User: The target is a DZIP3-like HEPN domain-containing protein from the mussel Mytilus galloprovincialis, possibly just one domain of it.

Target sequence: MTALLDRKPKDIPEIVRKITTEERDFLRIILLLHRVACPAVRLKFNTIFYPIDLKQTLNDNKNKLKYLKDQKRITSSHWDLLFPNNDETSSKDFGLKLMLILISNLKPTDVDQEEMQAIHSLESYLYTVARNNSGQVSKDNFEDYCKDICSAIILIGGDSYGKRFTNICCSLHIDVKIEEYLKTLCSE

Starting minibinder: MSDFDDFDDFDDLSPEEKAELVSIIKDKFREVTGSPPNSPRDLLLVAAGLIEGPDFLEDFFDF

This is the structural model for those sequences.
């Protein structure tokens, strides 16, 4: 879409904006990653990084984690989750990206090759979303992304996550809530 | 954070609580990206953050 600078309907009120199908599908991918992929990965993460051993495992790998931070592959916010001042480290507080980074960089041999490919696929889709500057996903891309993400989620977390994925893809009524939230944001 | 766990929690908030949540999400966006939300994509992500909570944003930006 080309904005020829002057010919977007400049009189459209900012408070009345409908999201397009492509914007809705962008948000659906994000919600699939956050609501389904994240808990599926957390389930796998906890089998690799047992909660009782998590703190020790992170301390044993502190130099490698510092290297990742220096390379900007993890943030200062991530670092504070890994090594909190109260010394109470918990994977409950980790986001999807952090858990994927930890699996792939600290314990790559603790998952089989097919599972590691699924981990890398999810990392790739987080990158794809992060670099998507339009906030739009085409219908064809949405179908491909959903197929790939769903396959990775099932392989990592099991069939129950496939059912949860389907619920979000088929039944979530995003556009009404998001349009109301956009109206709230624009009035500010 | 129980106030941000459900899709419908935002609708139950007072106008003042909504304004505070919007401010929190916009501040988190600036913290993660270094800029205030501006583009149509940025506004969609902030709106999604109103649903999912502020920590959601960390996963979806390049560093």
């Amino acid at each position: 879409m080309t904005a020829l600078l002057d010919r977007k309907p400049k009189d459209i009120p900012e408070i009345v904006r409908k999201i397009t199908t492509e914007e809705r599908d962008f948000l659906r991918i994000i919600l699939l990653l956050h609501r389904v992929a994240c808990p599926a990965v957390r389930l796998k993460f906890n089998t690799i990084f047992y909660p009782i051993d998590l703190k020790q495992t992170l301390n044993d790998n502190k130099n490698k984690l510092k290297y990742l931070k220096d390379q900007k592959r993890i943030t200062s916010s991530h670092w504070d989750l890994l090594f909190p001042n109260n010394d109470e480290t918990s994977s409950k507080d980790f986001g999807l990206k952090l858990m994927l980074i930890l699996i792939s960089n600290l314990k790559p041999t603790d998952v089989d090759q097919e599972e590691m490919q699924a981990i890398h696929s999810l990392e790739s889709y987080l990158y794809t979303v992060a670099r998507n500057n339009s906030g739009q996903v085409s219908k064809d891309n949405f179908e491909d992304y959903c197929k790939d993400i769903c396959s990775a989620i099932i392989l990592i977390g099991g069939d129950s996550y496939g059912k949860r994925f389907t619920n979000i893809c088929c039944s979530l009524h995003i556009d009404v809530k998001i349009e109301e939230y956009l109206k709230t944001l624009c009035s500010e | 954070m129980s106030d941000f766990d459900d899709f419908d929690d935002f609708d139950d908030l007072s106008p003042e609580e909504k304004a505070e949540l919007v401010s929190i999400i916009k501040d988190k966006f600036r913290e993660v990206t270094g800029s205030p939300p501006n583009s149509p994509r940025d506004l969609l992500l902030v709106a999604a953050g109103l649903i999912e909570g502020p920590d959601f944003l960390e996963d979806f930006f390049d560093f």

How does this 63-residue design sit on the target?

Reply: The structures are predictions, and every change in binding comes from a computational model's assessment of them, with nothing measured. The binder's third helix lies across the target's F26, L27, I178, Y181, L182 and L185, with binder R41 reaching a loop around target N133. The fourth helix sets F56 and F60 against the target's I30 and H34. The first helix meets target K177 and Y181, and the binder's tail reaches target T75 and K97.

User: Does K28R improve binding to the target?

Reply: No, it's predicted to be roughly neutral. The lysine, in the binder's second helix, has no lasting contact with the target, and arginine only grazes target S77. Elsewhere, binder F63 loses touch with target H78 and K97. Exchanging positive side chains at this fringe seems to matter little, and the parent sequence stays.

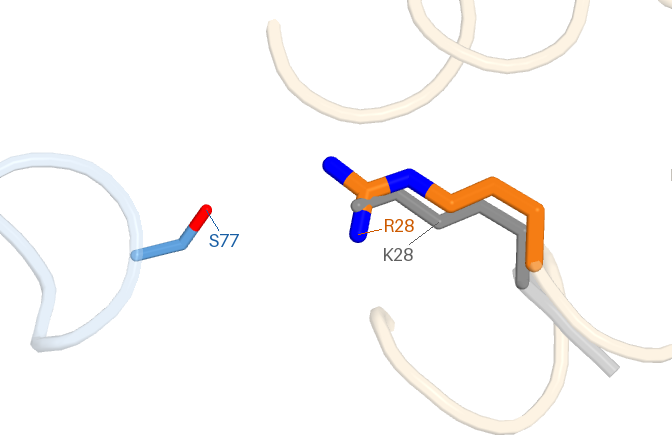
K28R beside target S77, with the old side chain gray, the new one orange and target residues blue. Only one of the repeated predictions is pictured each time, with dashes for its possible hydrogen bonds; the text follows the consensus of the predictions, so the two can differ.

User: Comment on whether D5S+D59E favours or disfavours binding.

Reply: It does neither in the model, so both mutations are dropped. Binder position 5, in the opening loop, makes no steady contact as either residue. In the fourth helix, glutamate at 59 does what aspartate did, resting on target G95 and L96 and hydrogen bonding to the backbone of L96 and K97. The binder's D62 loses its salt bridge to target R131 without evident cost.

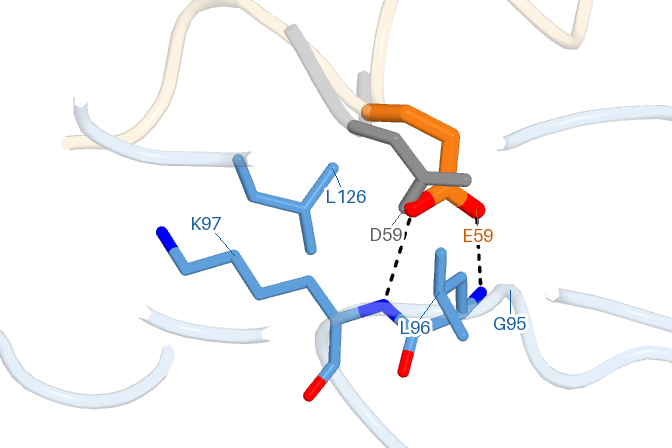
D59E with target G95, L96, K97 and L126.

User: I'd welcome your opinion on whether D11S pushes the affinity up or down.

Reply: Neither direction, going by the prediction. The aspartate, in the binder's first helix, forms a salt bridge with target K177 but also sits near the negative E180. Serine gives up both the attraction and the repulsion, which may cancel. The parent sequence keeps D11.

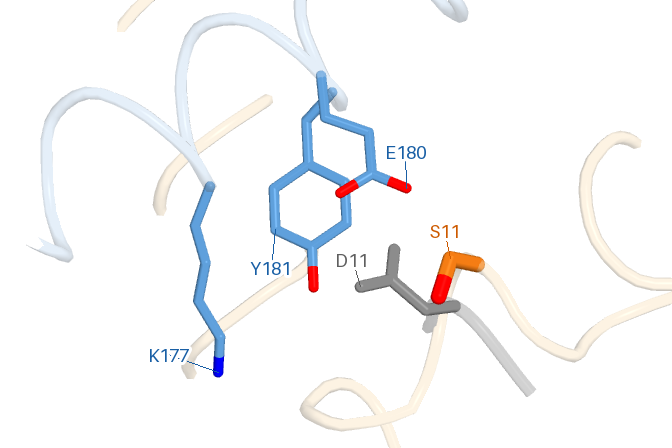
D11S with target K177, E180 and Y181.

User: Would V46F disrupt binding?

Reply: No, predicted binding looks undisturbed. Valine and phenylalanine both lean on target L185 from the third helix, so the ring finds no new partner. Binder F7 gains contact with target I174, while binder V22 loses L185. With no net benefit, valine stays.

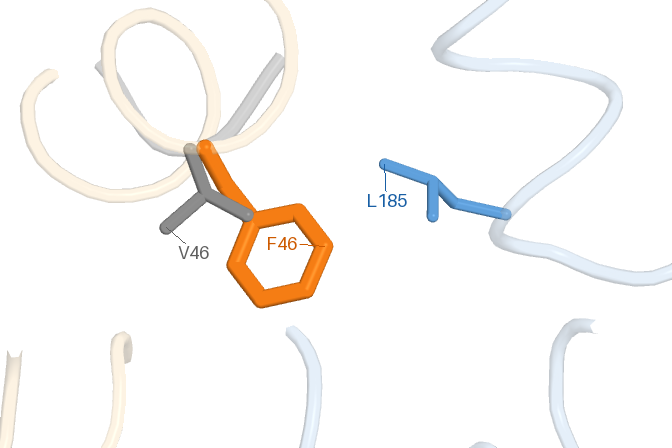
V46F next to target L185.

User: Does R41N improve binding?

Reply: No, it's predicted to make binding far worse, and it is discarded. The arginine, in the third helix, lies against target F26, N133 and G135 and hydrogen bonds to the backbone of V129, A130 and N132. With asparagine, the binder cannot be placed reliably, so there are no new contacts to compare. A short polar side chain may be a poor substitute against the F26 ring.

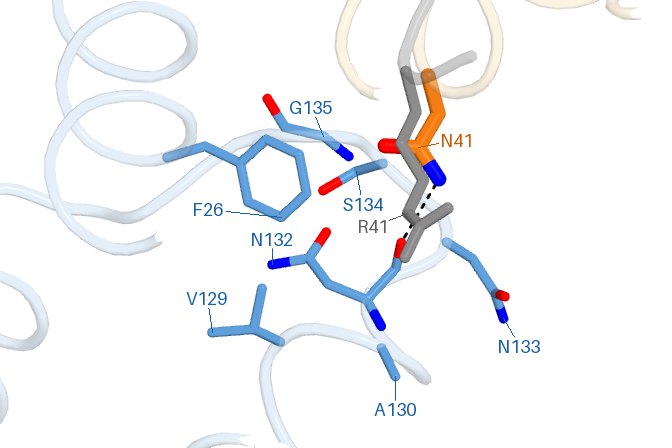
R41N with target F26, V129, A130 and N132 through G135.

User: Does P40R favour or disfavour binding?

Reply: It favours binding in the prediction. The proline, in the third helix, has no stable target contact. Arginine reaches out to form a salt bridge with target E23 and a hydrogen bond to the backbone of E14, and it rests against R17. These gains apparently outweigh being near R17's positive charge. This mutant becomes the parent sequence.

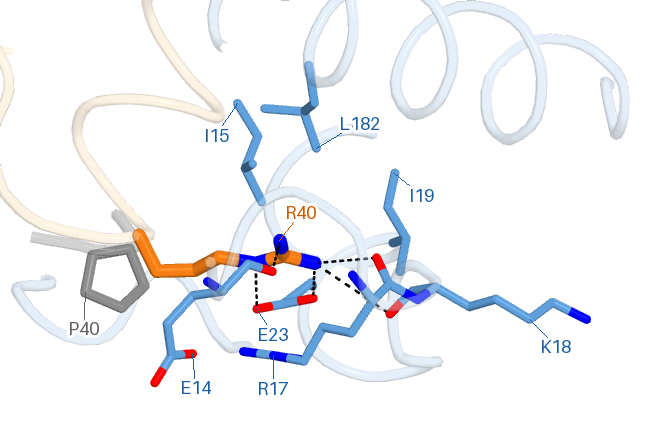
P40R with target E14, I15, R17 and E23.

User: On that parent sequence, does R41A push the affinity up or down?

Reply: Down, as modelled, so R41 stays. Alanine touches only target N133, giving up the arginine's backbone hydrogen bonds and its contact with F26 and G135. Binder L44 picks up F26, and binder K26 and K28 gain hydrogen bonds, but these don't appear to compensate. A methyl group is probably too small for the site.

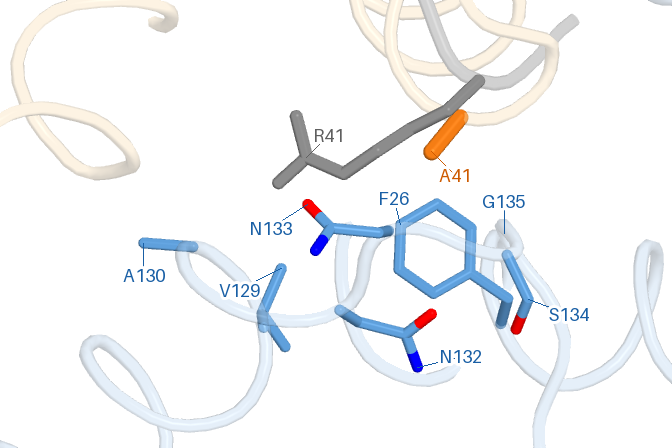
R41A with target F26, N133 and G135.

User: Would R41V disrupt binding?

Reply: No, computed binding is about the same. Valine also loses the backbone hydrogen bonds, but it fits against target F26, N133, S134 and G135. This suggests that nonpolar bulk against F26 can be enough, whether from valine or arginine's long stem. Alanine offers too little, and asparagine, tried before P40R, is polar. The parent sequence keeps arginine.

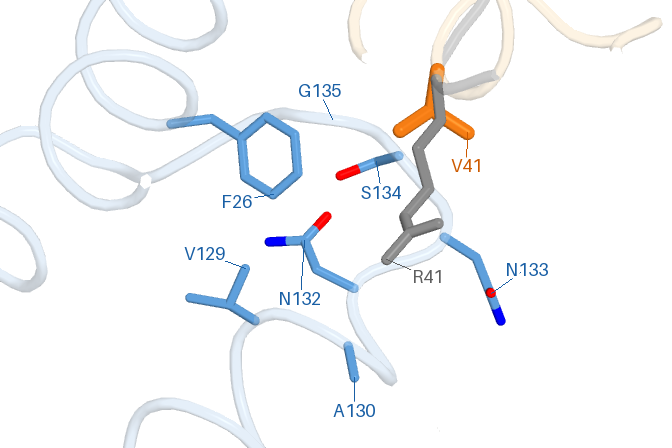
R41V with target F26, N133, S134 and G135.

User: Does F63N improve binding?

Reply: Yes, the model predicts that it does. The phenylalanine at the binder's C-terminus lies against target T75, H78 and K97. Asparagine keeps the T75 contact and hydrogen bonds to the backbone of K72 and R73, while binder D59 gains contact with K97. An amide probably suits this polar loop better than a ring does. F63N joins P40R in the parent sequence.

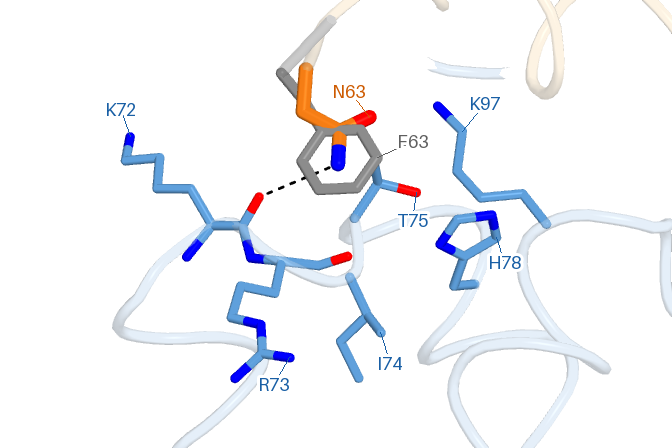
F63N with target K72, R73, T75, H78 and K97.

User: Comment on whether R40D favours or disfavours binding.

Reply: It is expected to disfavour binding. Arginine pairs with target E23 and, in this parent sequence, hydrogen bonds to the backbone of E14, I15, R17 and K18. Aspartate loses all that and puts a negative charge beside E23. It finds a salt bridge with target R7, but the binder shifts, and its L45 and A47 lose target I30 and I178. The site seems to prefer a long, positive side chain, and R40 is retained.

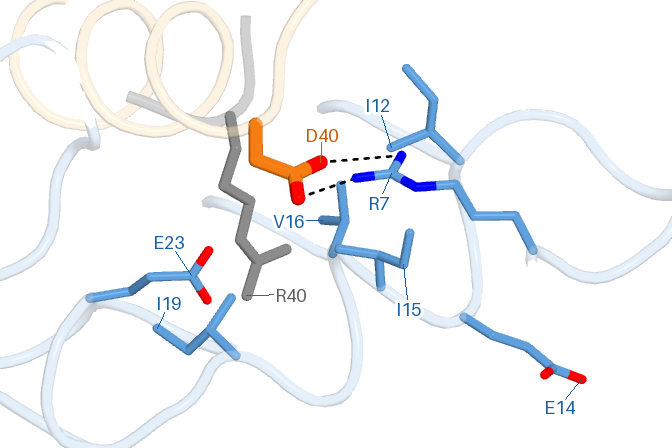
R40D with target R7, E14, I15 and E23.

User: What's your opinion on E58L: affinity up or down?

Reply: Neither, the prediction suggests. The glutamate, in the fourth helix, hydrogen bonds to target T75 and S77 and rests on H78. Leucine only brushes S77, H78, L81 and K97. New hydrogen bonds from binder E31 to target S77 and from binder D59 to target H34 may offset the loss. The mutation is left behind.

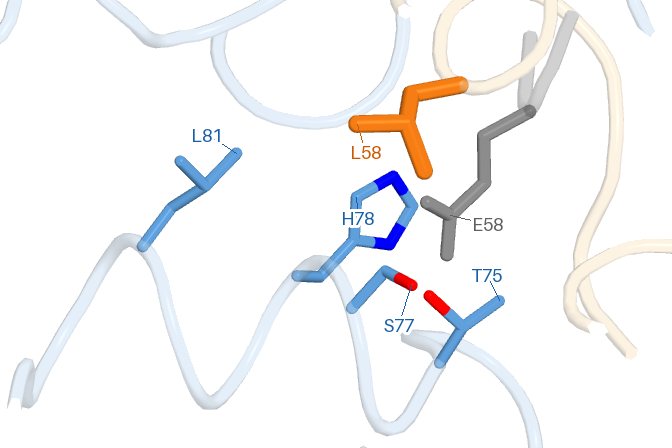
E58L with target T75, S77, H78 and L81.

User: Would E31D disrupt binding?

Reply: No, binding looks undisturbed in the model. This second-helix glutamate only skims target S77, and the shorter aspartate keeps the charge with no steady contact. There seems to be little to lose here, and the parent sequence is unchanged.

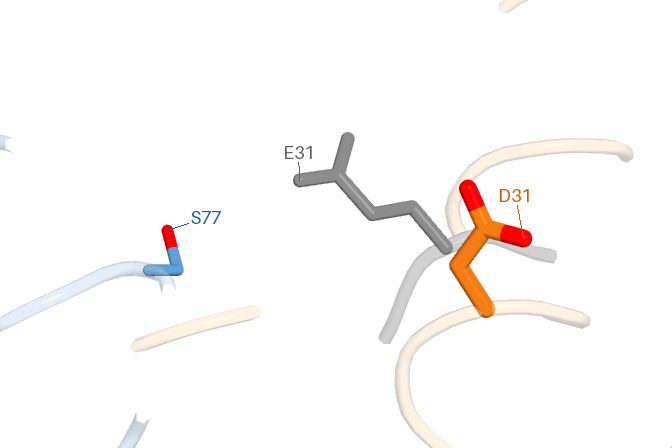
E31D near target S77.

User: Does F60V improve binding?

Reply: No, it's computed to be roughly neutral. The phenylalanine, in the fourth helix, nestles among target I30, L33, H34, L126 and V129. Valine reaches all of these except V129, and nearby contacts rearrange, with gains and losses. The patch apparently accepts a smaller hydrophobic side chain, though F60 stays.

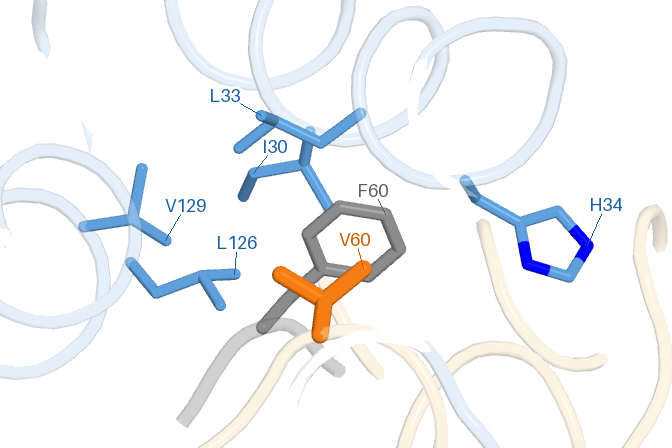
F60V with target I30, L33, H34, L126 and V129, the old binder overlaid on the new pose.

User: Does A48L+D62P favour or disfavour binding?

Reply: It favours binding, according to the prediction. In the third helix, alanine hardly reaches target L27 and I178, whereas leucine sits against I30, L31 and I178, plausibly filling a hydrophobic gap. In the tail, proline trades aspartate's salt bridge with target R131 for contact with A130, and may stiffen the loop. Binder N63 also gains a hydrogen bond to target K97. Neither mutation appears alone, so the credit can't be divided. Both enter the parent sequence.

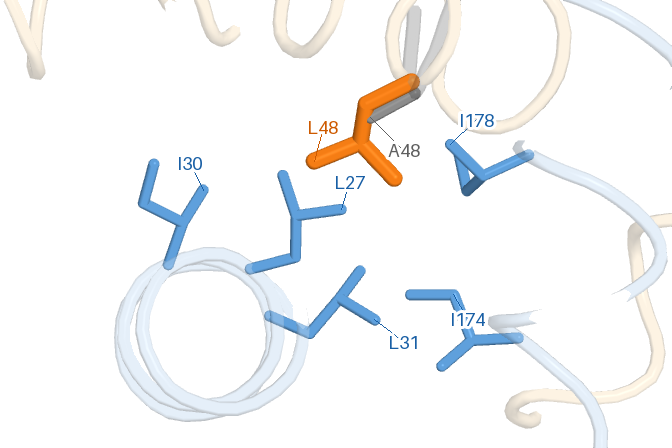
A48L with target L27, I30, L31 and I178.

User: Does L44R move the affinity up or down?

Reply: Sharply down in the model. The leucine, in the third helix, lies against target E23 and L27. Arginine hydrogen bonds to the backbone of target I15 and R17 and touches L27, I178 and L182, while binder E58 loses its bond to target S77. The contacts alone don't explain so large a drop. One possibility is the cost of burying a charge among hydrophobic residues with no salt bridge. L44 stays.

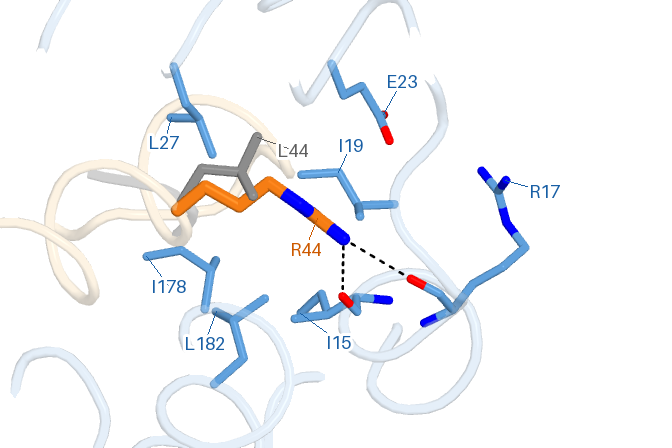
L44R with target I15, R17, E23, L27, I178 and L182.

User: Would K26M disrupt binding?

Reply: No, predicted binding is essentially unchanged. The lysine, in the binder's second helix, makes only glancing contact with target L185, and methionine makes no lasting contact. A more hydrophobic side chain presumably gains nothing without a surface to cover, and it isn't carried forward.

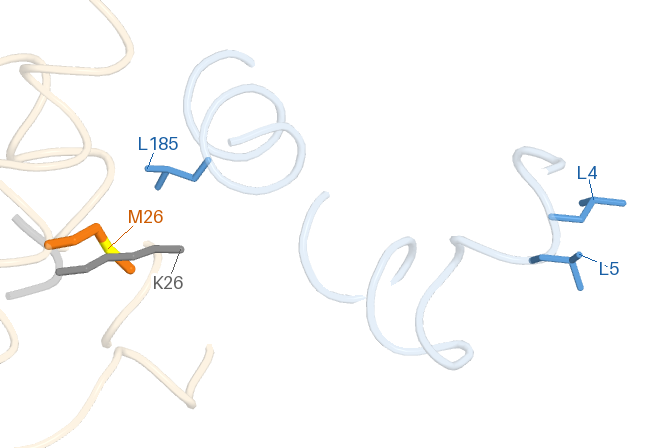
K26M with target L4, L5 and L185.

User: Does V22L improve binding?

Reply: No, it's modelled as roughly neutral. Both side chains rest on target L185 from the second helix, so the extra carbon seems to add little. Binder L43 gains contact with target L4, without a clear benefit. The parent sequence keeps valine.

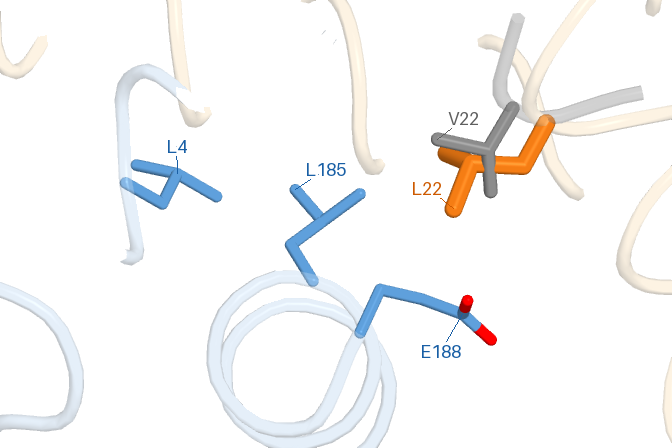
V22L with target L4, L185 and E188.

User: Which design comes out best overall?

Reply: The one carrying P40R+A48L+D62P+F63N. It is predicted to bind far better than the starting design, and its interface is modelled with confidence.

Final sequence: MSDFDDFDDFDDLSPEEKAELVSIIKDKFREVTGSPPNSRRDLLLVALGLIEGPDFLEDFFPN

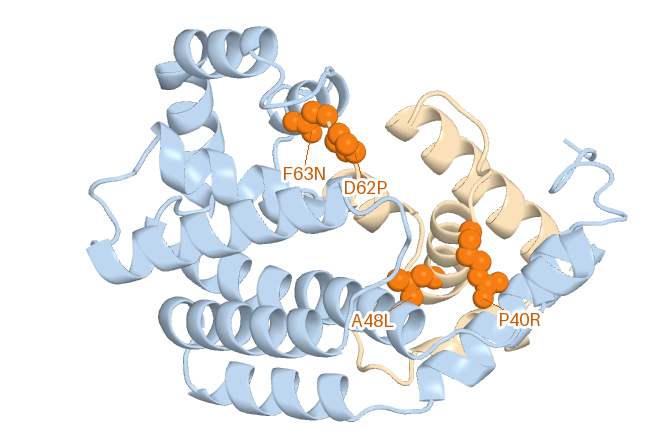
The final complex, with the target pale blue, the binder pale orange and side chains that differ from the start as orange spheres.

User: What does this target want from a binder?

Reply: The predictions favour a hydrophobic core, with binder L44, L45, A47, L48, F56 and F60 covering target F26, L27, I30, L31, H34 and I178. Position 60 tolerates valine, and the support for leucine at 48 comes only in combination with proline at 62. Position 41 seems to need nonpolar bulk against target F26, from arginine or valine.

Around that core, they favour polar side chains that reach a partner: arginine at 40 for target E23 and the nearby backbone, and asparagine at 63 for the backbone of target K72 and R73. The mutations at binder 26, 28 and 31, and larger side chains at 22 and 46, make little predicted difference.

The changes to avoid, on these predictions, are a negative charge at 40, alanine or especially asparagine at 41, and arginine in the hydrophobic surroundings of 44.